The target is small ribosomal subunit protein uS10 from Candidatus Nasuia deltocephalinicola.

Target sequence: MKNIIRVYFIYYDFILLNKIIFKVKNLALDKKIKYTGPVFLPSKINRFAILRSPHVNKDSRDHFQIITHKRFIDFLDVNSYFILLLKDCFFFFGLDFKFKFLLNF

Starting nanobody, numbered sequentially along the chain: QVQLVESGGGLVQAGGSLRLSCAASGITLSRYAMGWYRQAPGKERELVAGIYSVGDDTYYADSVKGRFTISRDNAKNTVYLQMNSLKPEDTAVYYCAAWDSRNPRIAYWGQGTQVTVSS

Modelled complex:
Amino acid sequence: MKNIIRVYFIYYDFILLNKIIFKVKNLALDKKIKYTGPVFLPSKINRFAILRSPHVNKDSRDHFQIITHKRFIDFLDVNSYFILLLKDCFFFFGLDFKFKFLLNF
Amino acid sequence: QVQLVESGGGLVQAGGSLRLSCAASGITLSRYAMGWYRQAPGKERELVAGIYSVGDDTYYADSVKGRFTISRDNAKNTVYLQMNSLKPEDTAVYYCAAWDSRNPRIAYWGQGTQVTVSS
Repeated sequence: MKNIIRVYFIYYDFILLNKIIFKVKNLALDKKIKYTGPVFLPSKINRFAILRSPHVNKDSRDHFQIITHKRFIDFLDVNSYFILLLKDCFFFFGLDFKFKFLLNF
Repeated sequence: QVQLVESGGGLVQAGGSLRLSCAASGITLSRYAMGWYRQAPGKERELVAGIYSVGDDTYYADSVKGRFTISRDNAKNTVYLQMNSLKPEDTAVYYCAAWDSRNPRIAYWGQGTQVTVSS
């Protein structure tokens, strides 16, 4: 029975996201941890309106959007030491650390 | 009650060296991930160097790799940033930060120390 930890990379700045993914892949190679991915998930698009000028009614709005990029990497047979390294890495880059344990056979 | 205090900043000529210190009180740094960040006027704060909470692993931004060295002295509860071969573009306020990796995202920040590199 193997453990798999799916780690999520979610952020609006894809340049920063690529930097942390690159660092995380290098950490895995240095620690001889096998991984698959990154897998690209559908982006989240948040659309909202703001008023163009003061004193205009709410029907007169500009449309803006923020694109949130999402990826994950699955790490195989990780230990608590590697999880702490990942958590520290996410903290260095200012990203939330989110992961799930996956059931394996 | 937790304090991180940076020191060692100042004015230095290009090519010179400085050693920044980040002394902690109210926490034991040996259990924390530590980072040095810098922010130049009109720019966003950027990660310069980090030392992980476990092992001896470190991180350096490409712009400082080979010139800066982060280290930790657990007996003194202090983290250092040795900055060699300084360039004018290294001019910034430098901040240290500590993260408790064992608890949800508890972070502590220092107030910063100015580093000015003249040409």

Every structure and outcome here was computed, and no binding was tested by experiment.

## Mutant 1: Val54 and Asp57

The first mutant carried Val54→Tyr and Asp57→Trp in the nanobody's CDR2. Val54 had rested against the target's Tyr81, Leu84 and Leu85, while Asp57 had formed a salt bridge with its Lys31. By the score, the mutant was far inferior to the starting design. No reliable pose was predicted. Two bulky rings may have crowded the target's helices, and the charge that paired with Lys31 was gone.

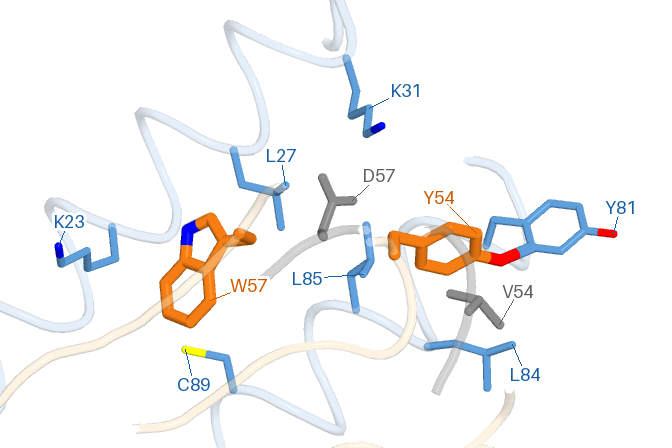
Asp57→Trp and Val54→Tyr, with old side chains in gray, new ones in orange and target residues, including Lys31, Tyr81, Leu84 and Leu85, in blue. These views use one predicted model apiece and draw its polar contacts as dashes; the discussion ignores those that don't recur across predictions.

## Mutant 2: Asp57 and Tyr59

Asp57→Tyr replaced the partner of the target's Lys31, and Tyr59→Phe removed the hydroxyl from a ring lying against the target's Lys23 and Phe93. This pair proved inferior by the score. Tyr57 reached Leu27 and Leu85 and hydrogen-bonded to Asp30 and Lys31, while Phe59 kept only Phe93. The added contacts apparently did not repay the loss of the salt bridge, the Lys23 contact, or both.

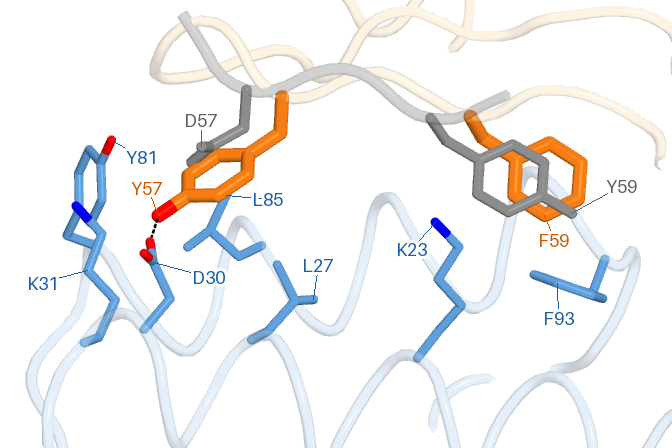
Asp57→Tyr and Tyr59→Phe near the target's Lys23, Asp30, Lys31 and Phe93.

## Mutant 3: Gly55 and Arg105

Gly55→Ile added a branched side chain where the nanobody had just grazed the target's Tyr81. In CDR3, Arg105→Lys changed a residue that touched the target's Phe91 and formed a salt bridge with Asp96. The result was far inferior by the score, with no dependable model of the complex. Lysine preserved the positive charge, so strain or crowding at position 55 was a plausible cause, though neither swap was tried alone.

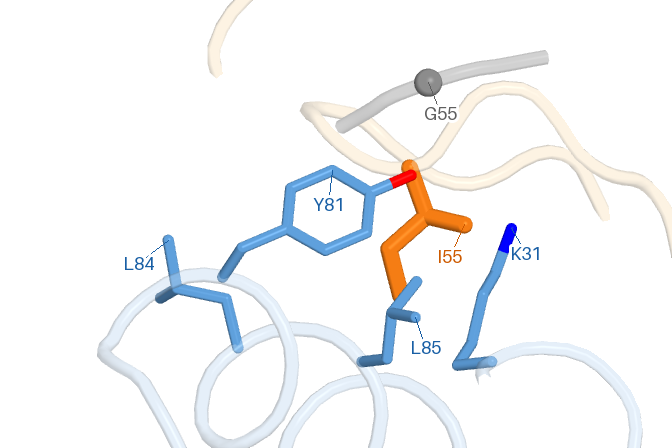
Gly55→Ile laid onto the earlier design's pose, beside the target's Tyr81, Leu84 and Leu85.

## Mutant 4: Ser53 and Asp57

Ser53→Gly was combined with Asp57→Gln. The serine had hydrogen-bonded to the target's Asp88 through both backbone and side chain, and the aspartate had paired with Lys31. The score placed this mutant far below the starting design, and its position on the target was uncertain. Removing a hydroxyl and a charge together probably weakened two polar anchors of CDR2.

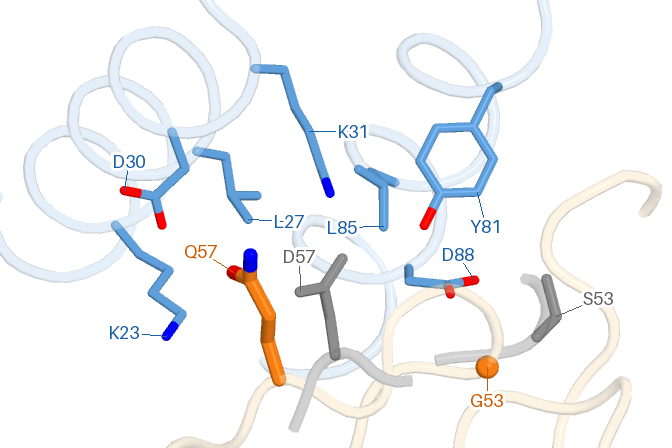
Asp57→Gln and Ser53→Gly, with the target's Lys31 and Asp88 among the residues drawn.

## Mutant 5: Gly50 and Ile51

Gly50→Pro and Ile51→Leu altered two neighbors that had made only glancing contact with the target's Phe92. The mutant was inferior by the score and could not be placed with confidence. Proline restricts the backbone and lacks an amide hydrogen, so it may have distorted the strand leading into CDR2.

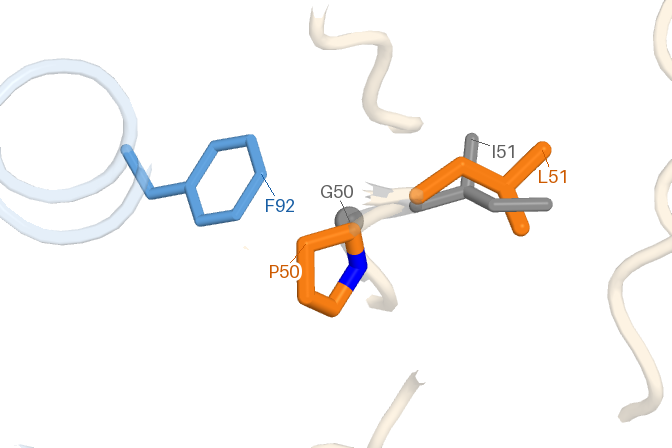
Gly50→Pro and Ile51→Leu beside the target's Phe92.

## Mutant 6: Ile51 and Trp99

Ile51→Met came with Trp99→Gly. Ile51 had only brushed the target's Phe92, whereas the large Trp99 ring in CDR3 had pressed against both Phe91 and Phe92. This mutant was superior by the score and became the best design so far.

Met51 stayed at the margin, and Gly99 made only faint contact with Phe91. However, the nanobody's Ala33 now reached Phe91 and its Pro104 met Lys87 and Phe97, although Ser101 lost a hydrogen bond to Asp88. Removing the tryptophan may have let the target's aromatic rings settle closer to the nanobody.

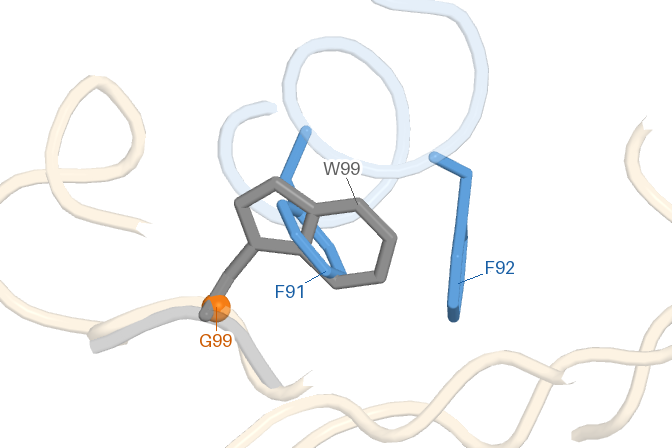
Trp99→Gly next to the target's Phe91 and Phe92.

## Mutant 7: Ala33 and Met51

Ala33→Pro changed a CDR1 residue nestled against the target's Asp88, Phe91 and Phe92, and Met51→Ile restored the original residue at the fringe of Phe92. By the score, the mutant was about level with the best design so far, which was retained. Both positions kept their partners. In CDR3, Ser101 gained a backbone hydrogen bond to Lys87, while contacts with Phe91 and Phe97 were lost. The tie suggested that methionine had mattered little in the preceding gain, although proline could have masked its effect.

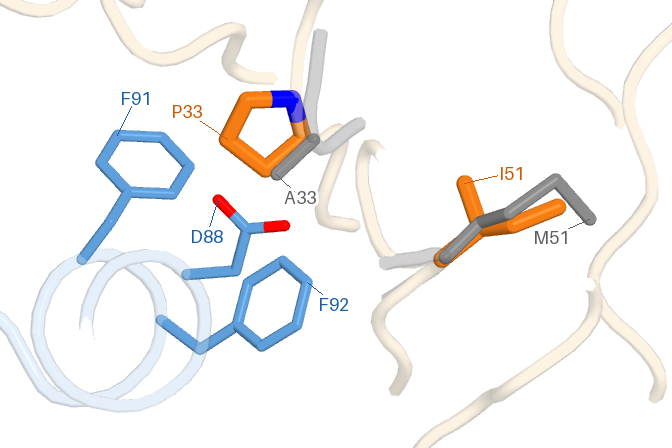
Ala33→Pro and Met51→Ile with the target's Asp88, Phe91 and Phe92.

## Mutant 8: Gly55 and Arg105

The next swaps were Gly55→Ala and Arg105→Tyr. Gly55 still skimmed the target's Tyr81, while Arg105 now lay against its Phe97 and hydrogen-bonded to that residue's backbone. The combination was inferior by the score. Ala55 gained nothing, Tyr105 found no stable partner, and Pro104 left Lys87, though Ser101 recovered its bond to Asp88. The cost may have come from losing arginine's contacts or glycine's backbone freedom.

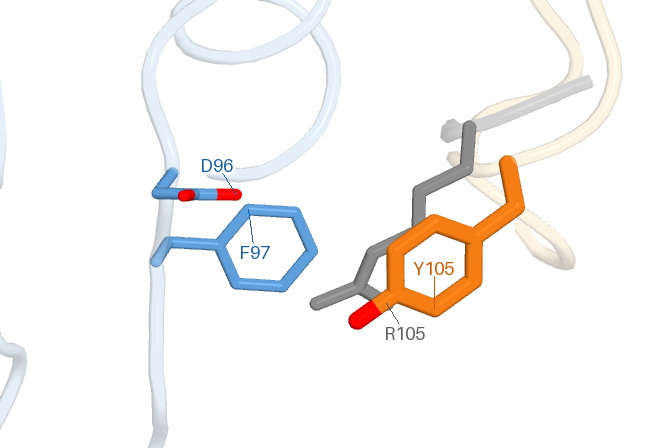
Arg105→Tyr near the target's Asp96 and Phe97.

## Mutant 9: Tyr52 and Gly99

Tyr52→Phe took the hydroxyl off a ring seated among the target's Leu85, Asp88, Cys89 and Phe92. Gly99→Asp placed a charge where there had been only slight contact with Phe91. Superior by the score, this mutant became the best design so far, with Met51, Phe52 and Asp99.

Phe52 kept all the tyrosine's partners and added Lys23 and Leu27. Asp99 lay against Phe91 and formed a salt bridge with Lys87. Elsewhere, Leu47 lost contact with the target's Phe93, and CDR3 with Phe97. A nonpolar ring plausibly suited the largely hydrophobic patch around position 52, but either swap could have supplied the gain.

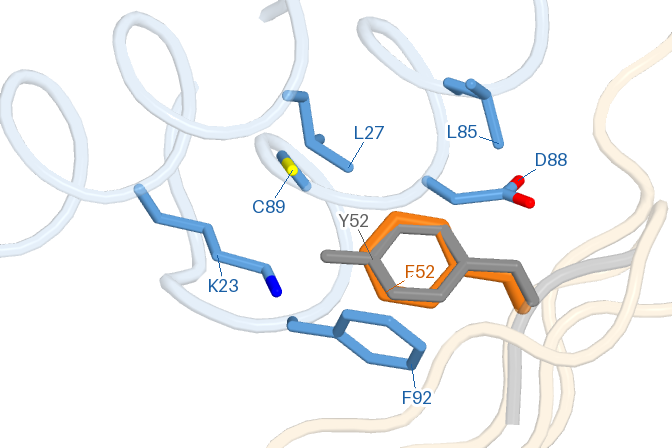
Tyr52→Phe among the target's Lys23, Leu27, Leu85, Asp88, Cys89 and Phe92.

## Mutant 10: Ala33 and Asp100

Ala33→Val enlarged the residue facing the target's Asp88, Phe91 and Phe92. Asp100→Asn neutralized one whose backbone hydrogen-bonded to the target's Lys87. The score rated the mutant far inferior. Both new residues kept those contacts and Tyr59 gained one with Lys23, while Asp99 lost its salt bridge to Lys87. These modest changes did not clearly explain so large a drop.

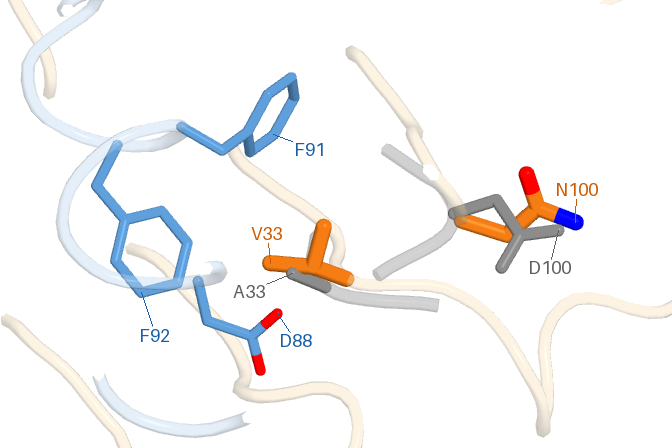
Ala33→Val and Asp100→Asn, shown with the target's Asp88, Phe91 and Phe92.

## Mutant 11: Gly50 and Phe52

Gly50→Asn added a polar group at the edge of the target's Phe92, and Phe52→Ile replaced the ring that spanned from Lys23 and Leu27 to Phe92. This mutant was far inferior by the score, and no convincing complex emerged. Isoleucine probably could not cover the same surface as a flat ring, and asparagine may have lacked room.

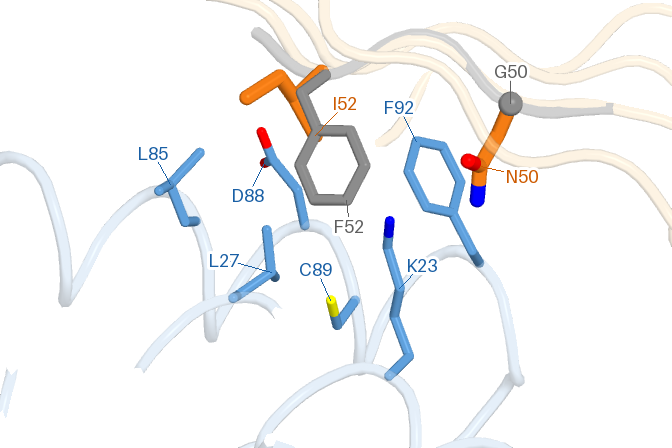
Phe52→Ile and Gly50→Asn laid onto the earlier design's pose, near the target's Leu27, Leu85, Cys89 and Phe92.

## Mutant 12: Ser101 and Arg102

In CDR3, Ser101→Gly removed a hydrogen bond to the target's Asp88, and Arg102→Asn changed a residue with no lasting target contact. The score was essentially unchanged, and the best design so far stood. Neither new residue engaged the target consistently, so the serine's bond seemed dispensable.

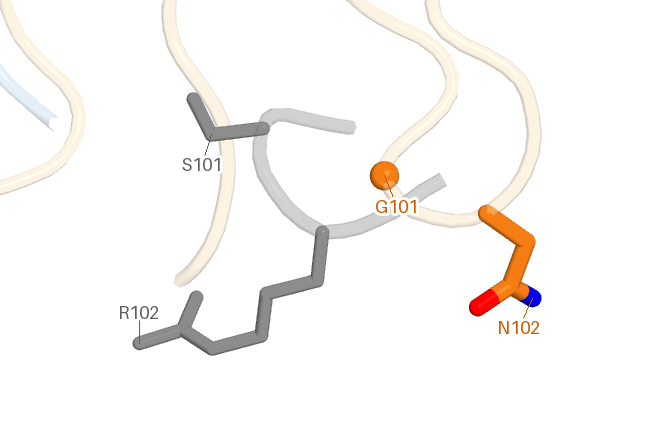
Ser101→Gly and Arg102→Asn, with the old binder laid onto the new pose and no target residue near enough to draw.

## Mutant 13: Met34 and Asp57

Met34→Tyr altered a CDR1 residue on the fringe of the target's Phe92, and Asp57→Val removed the salt bridge to its Lys31. By the score, the outcome was far inferior. Tyr34 remained peripheral, and Val57 touched only Leu85. Losing the charge pair fitted the other results at position 57, but residue 34 usually points into a nanobody's core, where tyrosine may also have been disruptive.

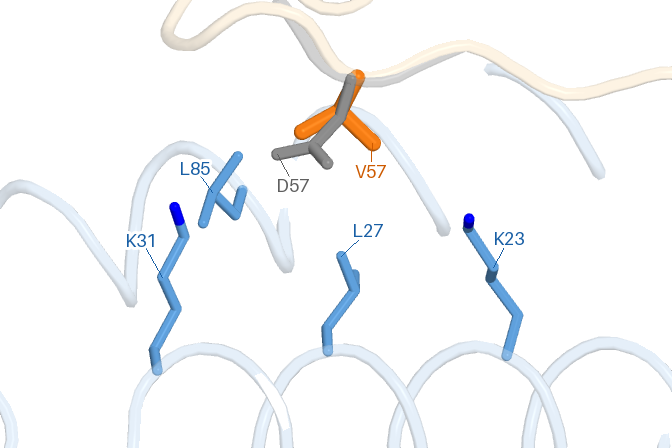
Asp57→Val near the target's Lys23, Leu27, Lys31 and Leu85.

## Mutant 14: Gly35 and Gly50

Gly35→Lys and Gly50→Trp put large side chains on two glycines. Both had lightly touched the target's Phe92, and Gly35 also Phe91. The mutant came out far inferior by the score, without a trustworthy pose. The glycines probably left a hollow for the target's rings, which these side chains would have filled.

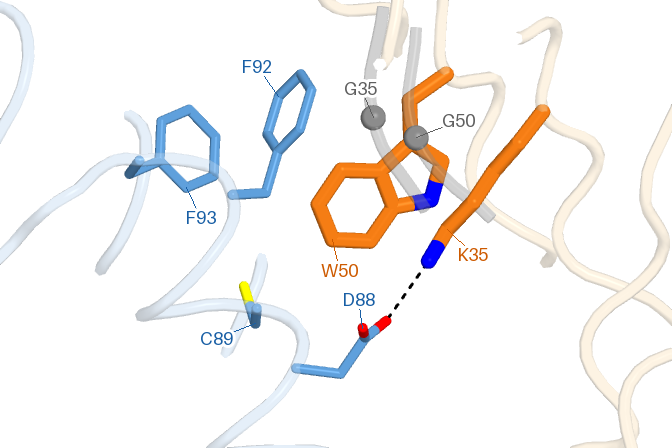
Gly50→Trp and Gly35→Lys facing the target's Asp88, Cys89, Phe92 and Phe93.

## Mutant 15: Gly50 and Val54

Gly50→Val added a branched side chain near the target's Phe92. Val54→Thr introduced a hydroxyl against its Tyr81, Leu84 and Leu85. The pair was far inferior by the score.

Val50 met Phe92, as did Tyr37 and Asp99, and Ser101 reached Leu84. However, Phe52 lost Leu27 and Phe92, Ala33 lost Phe91, and Thr54 kept only Tyr81. Valine may have displaced Phe92 from its seat, while threonine was likely a poor match for the two leucines.

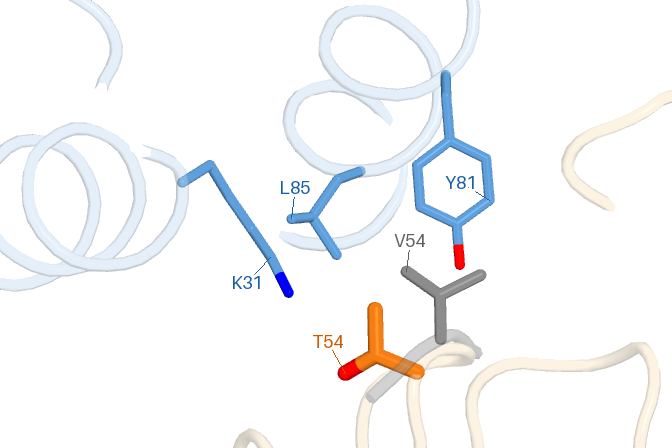
Val54→Thr, with the old binder laid onto the new pose, beside the target's Lys31, Tyr81 and Leu85.

## Mutant 16: Asp99 and Pro104

Asp99→Ala shortened a residue that touched the target's Phe91 and formed a salt bridge with its Lys87. Pro104→Gly loosened the loop at a point only just in reach of Lys87. The mutant was superior by the score, and both swaps were kept.

Ala99 held on to Phe91, while Gly104 had no persistent contact. On the nanobody, Leu47 gained the target's Phe93, Tyr59 gained Lys23, and Ser101 gained Lys87. The salt bridge was evidently not essential. A small nonpolar group beside Phe91, a more flexible CDR3, or both may have improved the fit.

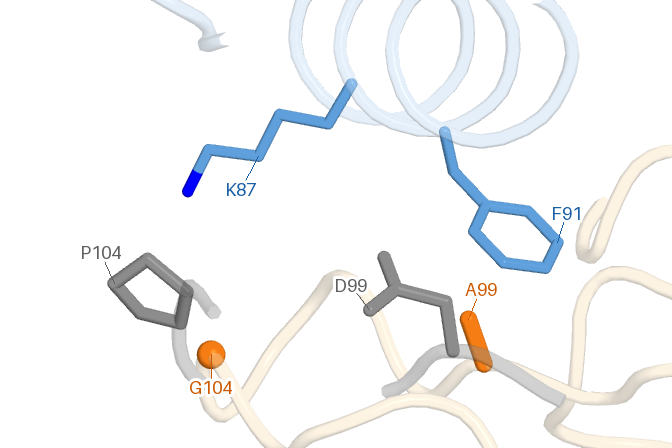
Asp99→Ala and Pro104→Gly near the target's Lys87 and Phe91.

## The resulting design

Mutant 16 was the best overall, far superior by the score to the starting nanobody and with a confidently predicted interface. It differed from the start by Ile51→Met, Tyr52→Phe, Trp99→Ala and Pro104→Gly.

Final sequence: QVQLVESGGGLVQAGGSLRLSCAASGITLSRYAMGWYRQAPGKERELVAGMFSVGDDTYYADSVKGRFTISRDNAKNTVYLQMNSLKPEDTAVYYCAAADSRNGRIAYWGQGTQVTVSS

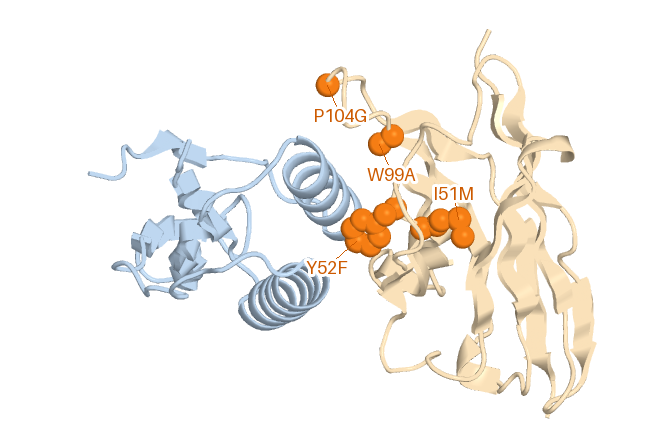
The whole final complex, with the target in pale blue, the binder in pale orange and side chains that differ from the start as orange spheres.

## What the target wants

The predictions favored a binder that left room for the target's Phe91 and Phe92. That meant glycines at binder positions 35 and 50 and compact residues at 33 and 99. Around them, the framework's Tyr37 hydrogen-bonded to the backbone of Phe92, and Leu47 lay against Phe92 and Phe93.

CDR2 carried much of the remaining interface. The favored designs had an aromatic ring at 52, phenylalanine in the best, spanning the target's Leu27, Leu85, Cys89 and Phe92. They also kept a small hydrophobic residue at 54 against Tyr81, Leu84 and Leu85, and tyrosine at 59 against Lys23 and Phe93. Serine at 53 supplied hydrogen bonds to Asp88, and aspartate at 57 paired with Lys31 despite the nearby like charge of Asp30.

The predictions disfavored adding side chains at binder positions 35, 50 and 55, removing the charge at 57 or the ring at 52, and combining Val33 with Asn100. Positions 51, 101 and 102 appeared more forgiving. Because every mutant carried two swaps, these preferences for single positions remained inferences.